The target was the lichenan-specific enzyme IIB component of a bacterial phosphotransferase system, the machinery that couples sugar uptake to phosphorylation.

Target sequence: MKILLVCAGGMSTSLVMKKIRAAFGEDEADWSVNADSVENLEQIIDDYDVVLLGPQIGYKKNQLLEMAKEKNKPLDVINSMDYGMGNGINILKQIKKMINK

The site comprised two loops and their neighbouring helices, and the binder was an antibody Fv with a heavy chain (HC) and a light chain (LC).

Starting design: VH: QVHLVQSGAEVKKPGASVKVSCKASGYILAFSYFHWVRQAPGQRLEWMGWIIPFDGYARYSQKFQDRVTITRDTSASTAYMELSSLRSEDTAVYYCALLQHFSPDIPEVIWGQGTMVTVSS VL: DIVMTQSPDSLAVSLGERATINCKSSQNKKSAKLISKDLAWYQQKPGQPPKLLFYWVSTRASGVPDRFSGSGSGTDFTLTISSLQAEDVAVYYCHQDYLLLHTFGGGTKVEIK

Structure prediction before any mutation:
Amino acid sequence: MKILLVCAGGMSTSLVMKKIRAAFGEDEADWSVNADSVENLEQIIDDYDVVLLGPQIGYKKNQLLEMAKEKNKPLDVINSMDYGMGNGINILKQIKKMINK
Amino acid sequence: QVHLVQSGAEVKKPGASVKVSCKASGYILAFSYFHWVRQAPGQRLEWMGWIIPFDGYARYSQKFQDRVTITRDTSASTAYMELSSLRSEDTAVYYCALLQHFSPDIPEVIWGQGTMVTVSS
Amino acid sequence: DIVMTQSPDSLAVSLGERATINCKSSQNKKSAKLISKDLAWYQQKPGQPPKLLFYWVSTRASGVPDRFSGSGSGTDFTLTISSLQAEDVAVYYCHQDYLLLHTFGGGTKVEIK
């Protein structure tokens, strides 16, 4: 499972990625999390299985969701409280719901 | 309801700096964007940049990136725009704005009242 | 940077007649769907901040009269006032949020003929 975290280009996503990776257990041993800016999303989306938007770009969800649906990629916005608190466990639960696990 | 209240008009000399404040009254989320847009008399709107309060990350238009600094004070719900090395062509009304549509947290565009900055000898 | 080119720069229209304002983006990426959806129109009257009319090309903002319509696709966009009223005298701006970088058009001044 390759997870893409999309941000506005800020630095806060490094902490959130670390918290998500720290939540990985044995079932996620071959999973990966990468972050990139929204500027690159169209070029790189095909390399990933699931896309998460940082809350700061949540206002673009409807537009980005149309592109993601065309490419058959699940896309949603990270819960803003979990993002702000760095709650990697809850973000991982959200990811698993998006992929029906 | 969210209202944006800006600091008062300023008169500056060439070469000085100006710092305009924009206070949000009402509820505002950490992941909103405070935008700065200026308009010289009789001229077009010019986007200068934005800041995200959550982490203080800002981006600037290429035209202004060497002279503009946008900051925030989250405890005061206030954003600031500082423009340095002022020239007479910087005489303009400076607006702050929330330009985000379809955010579940901020459903509409909101503009401040504007701050007139006059640069003259 | 993206350039938003409006035409005409000014427009004189008789009351009750149609006013048409065009906006063209210099952006030409093949996936215009992602980018063209972030097009807005603003109305500005003297001494006032801009007022939102349309976003996502054709979605009407609250309180905007039915005589206004927004349309377009790709890089070409249009704001139309089907029957000009006296209160519609203003400068109109298109605006694009291209990948979090924002650009306004040069404006179109609408006047009564």

All structures and effects on binding were computed rather than measured, and may be mistaken. Residues are numbered sequentially along each chain.

At the start, HC CDR-H1 and CDR-H2 covered the region around target G9, S12, Q56 and Y83, largely with aromatic side chains. The LC supplied salt bridges to target K60, E66 and E70. Both chains touched target Y59.

Round 1 tested HC R59Y in CDR-H2, where the arginine only grazed target E39. The variant scored far below the starting design, which remained the current lead. No reliable pose was obtained, so its contacts could not be assessed. Losing a positive charge near the glutamate, or having to accommodate a rigid ring, may have been responsible.

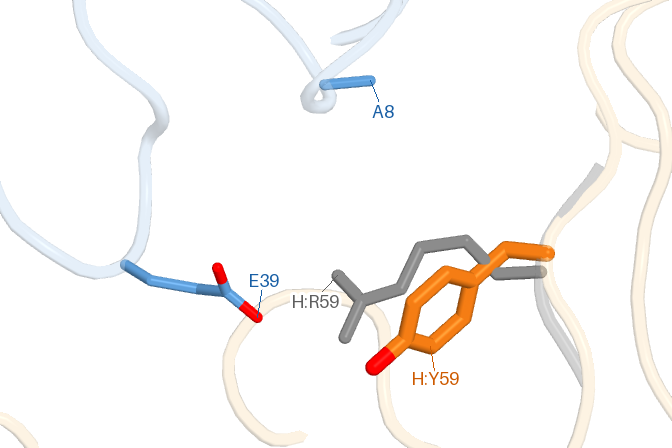
HC R59Y laid onto the earlier design's pose near target A8 and E39, with the old side chain gray, the new one orange and target residues blue. In every panel, a dashed line is a polar contact in that particular model; the description keeps to bonds found in a majority of the models.

Round 2 introduced HC F54M in CDR-H2, whose phenylalanine rested against target S12, Y83 and G84. The replacement was predicted to be harmful and was dropped. Methionine retained only target Y83, suggesting that a flexible chain covered this patch less well than a flat ring.

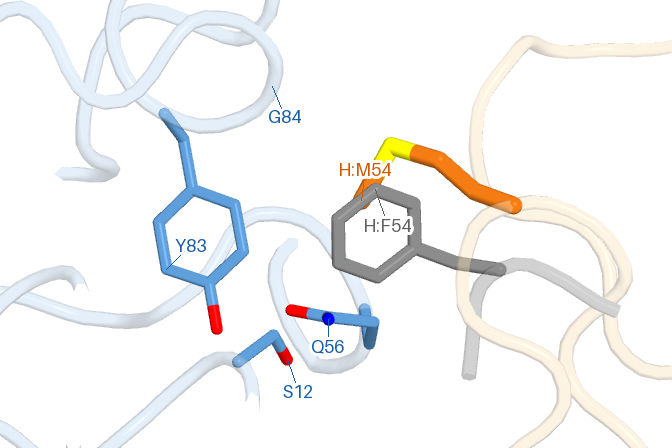
HC F54M with target S12, Q56, Y83 and G84.

In round 3, HC L99F changed a CDR-H3 leucine that had no consistent contact with the target. It scored above the starting design and became the current lead. The phenylalanine lay against target Y59, HC H101 took over from HC Q100 in touching that tyrosine, and HC D105 gained a hydrogen bond to target N62. The larger ring probably bridged a gap and shifted the surrounding loop.

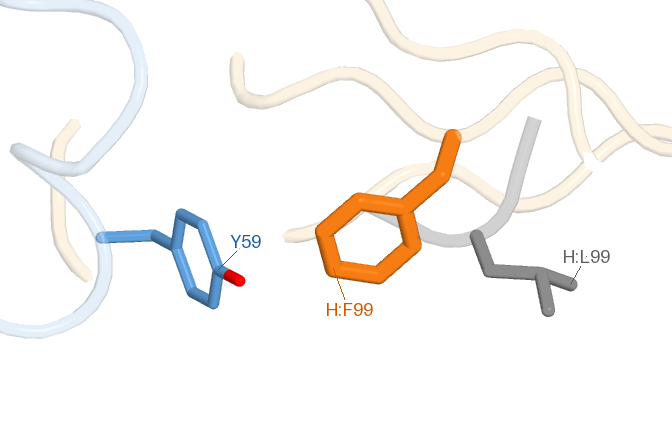
HC L99F beside target Y59, with the old binder laid onto the new pose.

Round 4 added HC S103G, at another CDR-H3 position without lasting target contact. The variant was expected to be a stronger binder and was carried forward. Glycine did not engage the target either, and the hydrogen bond from HC D105 to target N62 disappeared, so the contacts did not explain the gain. Glycine's backbone freedom may have eased a turn in the loop.

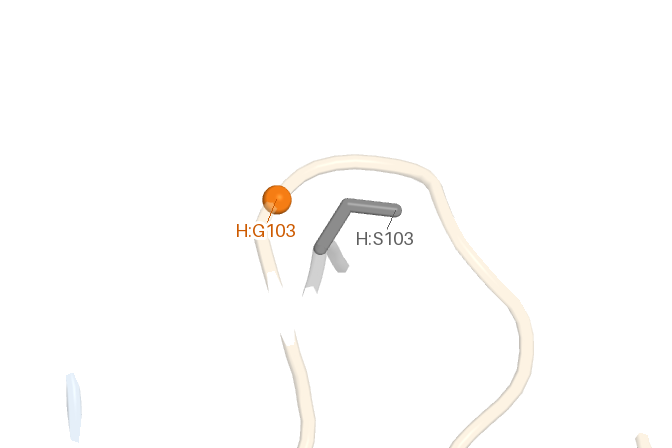
HC S103G, with no target residue near enough to be drawn.

Round 5 exchanged the ring lying against target Y59 through HC F99V. This scored below the current lead, and phenylalanine stayed. Valine made no persistent target contact, probably because it was too short. LC I35 and LC L100 picked up contacts with target Q63 and Y59, respectively, while LC D38 lost its hydrogen bond to target Q63.

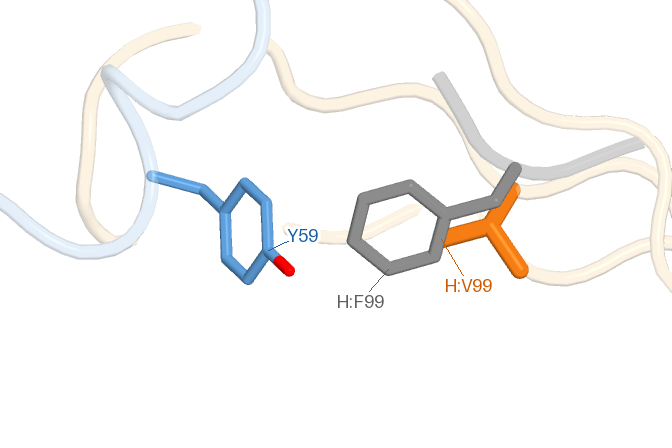
HC F99V with target Y59.

Round 6 moved to CDR-L3 with LC D97N. The aspartate formed a hydrogen bond to target Y59 and a salt bridge with target K60. A weaker binder was predicted, and the variant was set aside. Asparagine kept the bond to the tyrosine but held the lysine only through a backbone hydrogen bond, which pointed to a need for negative charge. Elsewhere, LC L34 reached target M67, and a salt bridge that HC R59 had by then formed with target E39 was lost.

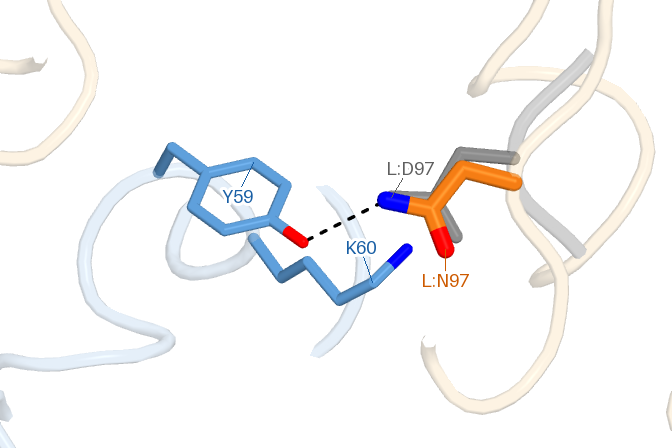
LC D97N with target Y59 and K60.

In round 7, HC Y57E replaced the CDR-H2 tyrosine covering target A8, G9 and G10. It was predicted to be harmful and was not kept. Glutamate touched only target G9. This loop offered no positive side chain to pair with, so the acid probably paid for shedding water with little in return.

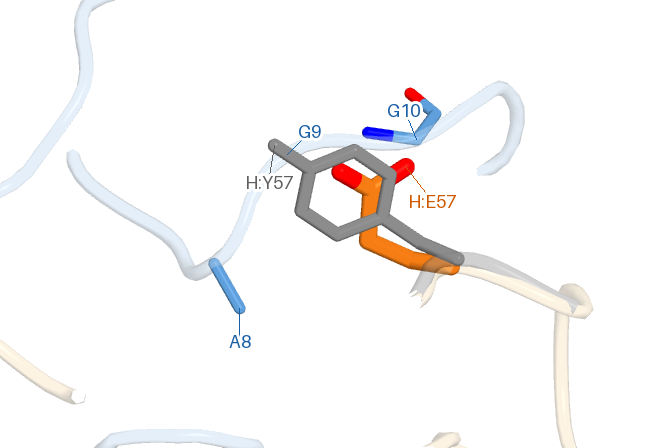
HC Y57E with target A8, G9 and G10.

Round 8 examined HC P107I in CDR-H3, where proline made only marginal contact with target Y59. The variant scored above the current lead and succeeded it. Isoleucine packed against the tyrosine, HC P104 met target K61, and LC K33 regained the salt bridge with target E70 seen at the start. Greater nonpolar reach, release of proline's backbone constraint, or both could account for the gain.

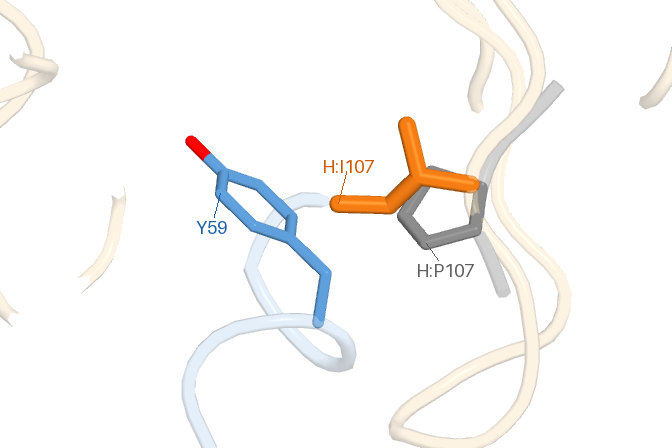
HC P107I with target Y59.

Round 9 tested HC Y33V in CDR-H1. The tyrosine hydrogen-bonded to the backbone of target Q56 and lay against target Q56 and Y59. The variant was expected to be a much weaker binder and was discarded. Valine maintained none of these contacts, consistent with its short side chain and lack of a hydrogen-bond donor.

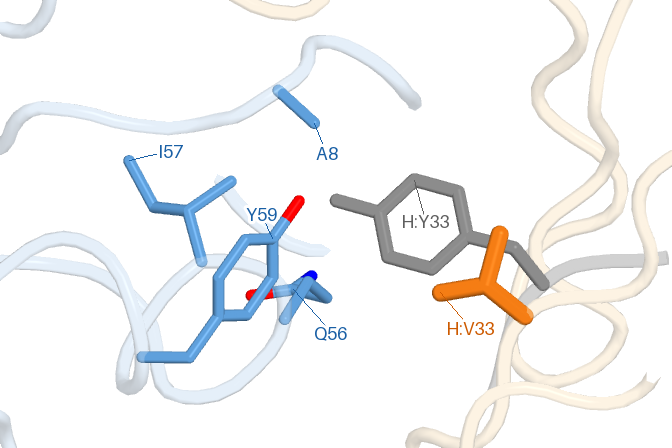
HC Y33V with target A8, Q56, I57 and Y59.

In round 10, HC F99L restored the original leucine in place of the ring touching target Y59. It scored far below the current lead, which was retained. Leucine again failed to engage the target. Phenylalanine thus still mattered with HC S103G + P107I present, and the results for both leucine and valine suggested that the position called for an aromatic ring's reach.

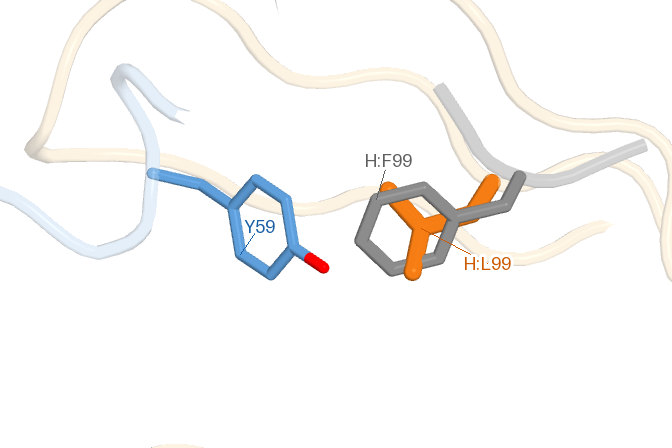
HC F99L with target Y59.

Round 11 introduced HC F31D in CDR-H1, where phenylalanine sat among target P55, Q56, S80 and Y83. The replacement was predicted to be very harmful and was rejected. Aspartate kept only target P55 and Q56. HC H101 gained a hydrogen bond to the backbone of target P55, while LC K37 lost its salt bridge with target E66. A small charged group was probably a poor match for a patch lined by proline and tyrosine rings.

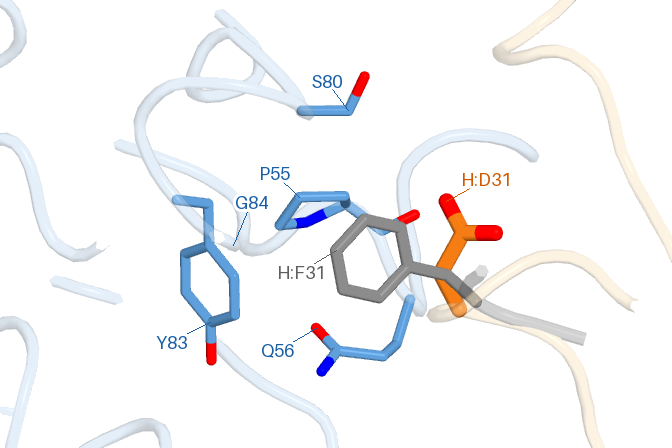
HC F31D with target P55, Q56, S80, Y83 and G84.

Round 12 turned to HC H101F in CDR-H3. In the current lead, this histidine touched target Y59 and hydrogen-bonded to the backbone of target Q56. The variant scored far below that design and went no further. Phenylalanine contacted target Q56, G58 and Y59 but could not form the hydrogen bond, and the broader packing apparently did not compensate.

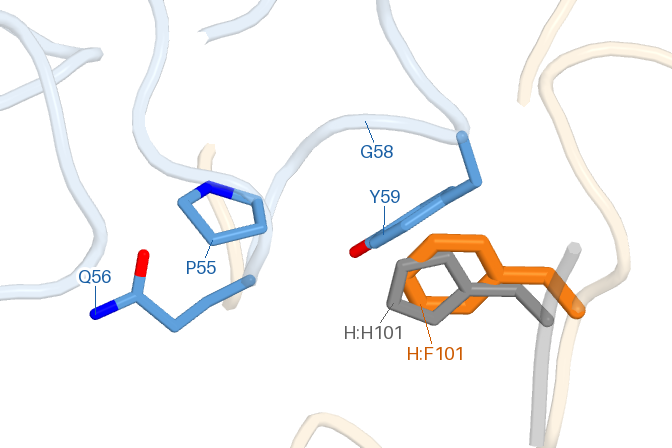
HC H101F with target P55, Q56, G58 and Y59.

In round 13, HC Y33W replaced the tyrosine that bonded to the target Q56 backbone and leaned on target Y59. A weaker binder was expected, so tyrosine remained. Tryptophan preserved those interactions and added target A8 and I57, while HC H101 reached target G58. The contacts gave no clear reason for the decline, although the bulkier ring may have strained the fit.

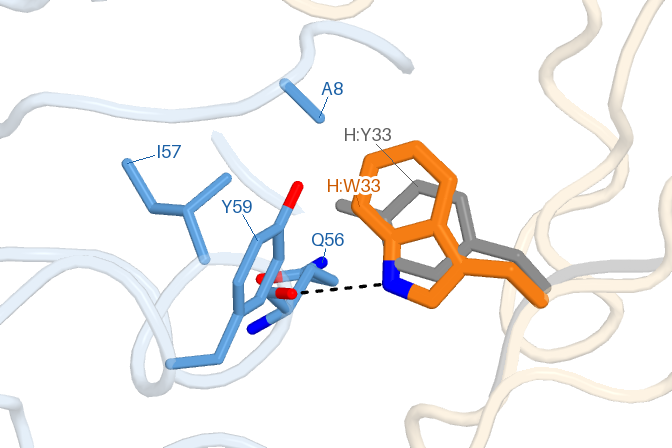
HC Y33W with target A8, Q56, I57 and Y59.

Round 14 applied HC F31L to the ring contacting target P55, Q56, S80 and Y83. It scored below the current lead and was dropped. Leucine reached only target P55. HC F54 also lost target Y83 and G84, and HC D55 lost its hydrogen bond to target S12, although new backbone hydrogen bonds linked HC S32 to target Q56 and LC D97 to target K60. The phenylalanine may therefore have both filled its own patch and helped seat CDR-H2.

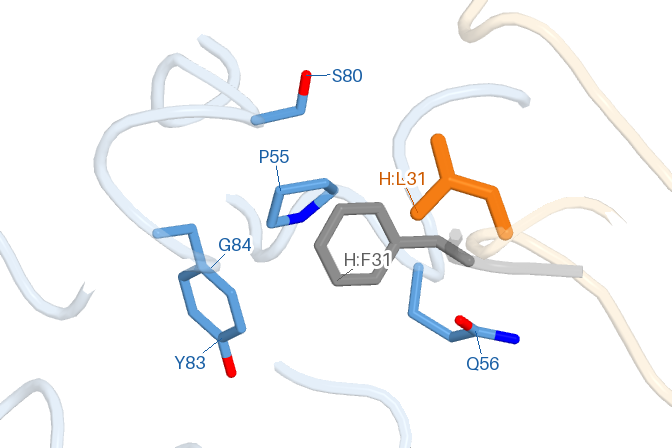
HC F31L with target P55, Q56, S80, Y83 and G84.

Round 15 tested HC Y57L at the tyrosine spanning target A8, G9 and G10. The replacement was predicted to be harmless but offered no clear gain, and the current lead stood. Leucine held target A8 and G9, while the salt bridge between LC K33 and target E70 was lost. Because leucine and glutamate both gave up target G10, their different outcomes suggested that nonpolar cover of target A8 mattered more.

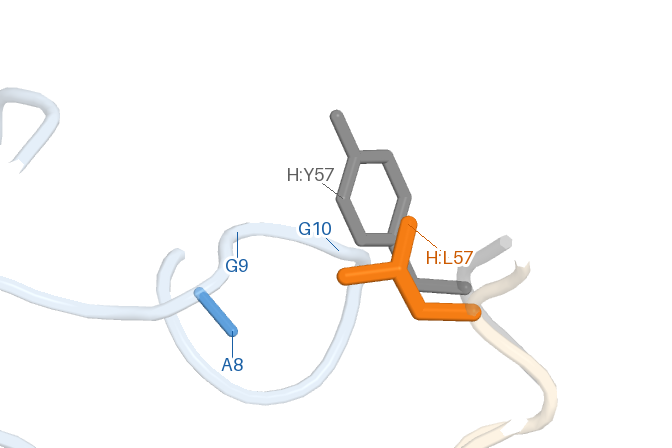
HC Y57L with target A8, G9 and G10.

In round 16, LC D97E lengthened the acid that bonded to target Y59 and K60. It scored about level with the current lead and was not adopted. Glutamate kept both the hydrogen bond and the salt bridge, though LC L100 lost target I57 and K60, and LC K33 lost target E70. Set beside the asparagine result, this implied that charge counted for more than length.

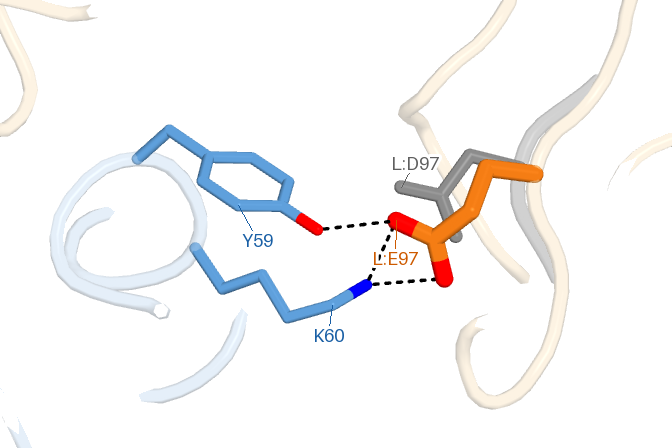
LC D97E with target Y59 and K60.

Round 17 introduced HC H101W at the histidine that bonded to the target Q56 backbone and touched target Y59. It was predicted to be harmful, and histidine was kept. Tryptophan lay against target G58 and Y59 without the hydrogen bond, while HC F54 lost target Y83 and HC P104 lost target K61. Although tryptophan has a donor, its larger ring probably could not position it as histidine did.

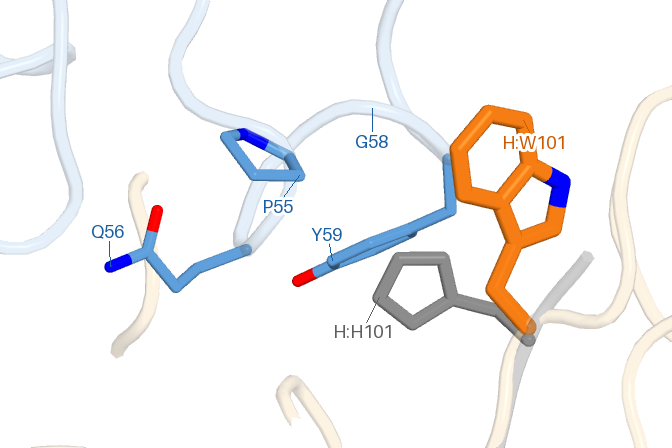
HC H101W with target P55, Q56, G58 and Y59.

The best design overall was the one reached in round 8, HC L99F + S103G + P107I, with every retained replacement in CDR-H3. It scored far above the starting design, and its interface was predicted with confidence.

Final design: VH: QVHLVQSGAEVKKPGASVKVSCKASGYILAFSYFHWVRQAPGQRLEWMGWIIPFDGYARYSQKFQDRVTITRDTSASTAYMELSSLRSEDTAVYYCALFQHFGPDIIEVIWGQGTMVTVSS VL: DIVMTQSPDSLAVSLGERATINCKSSQNKKSAKLISKDLAWYQQKPGQPPKLLFYWVSTRASGVPDRFSGSGSGTDFTLTISSLQAEDVAVYYCHQDYLLLHTFGGGTKVEIK

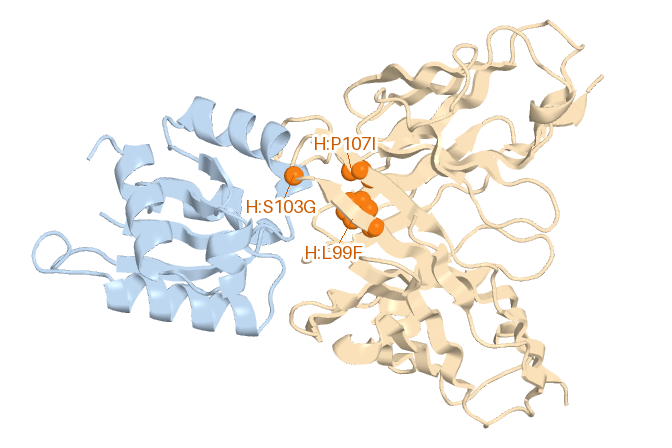
The whole final complex, with the target pale blue, the binder pale orange and the side chains that differ from the start as orange spheres.

Taken together, the predictions favored a binder that surrounded target Y59 and hydrogen-bonded to the backbone of target Q56. Phenylalanine at HC 99 and isoleucine at HC 107 supplied nonpolar packing against the tyrosine, while HC Y33 and H101 served both roles. Glycine was preferred to serine at HC 103 despite making no lasting contact. The patch around target Y83 favored aromatic rings at HC 31 and 54, and the loop at target A8 accepted either tyrosine or leucine at HC 57. Among charged positions, the predictions supported either acid at LC 97 opposite target K60, and arginine over tyrosine at HC 59 near target E39. They disfavored acids at HC 31 and 57, a neutral amide at LC 97, smaller aliphatic residues at HC 31, 33 and 99, and bulkier rings at HC 33 and 101, even where these touched more of the target.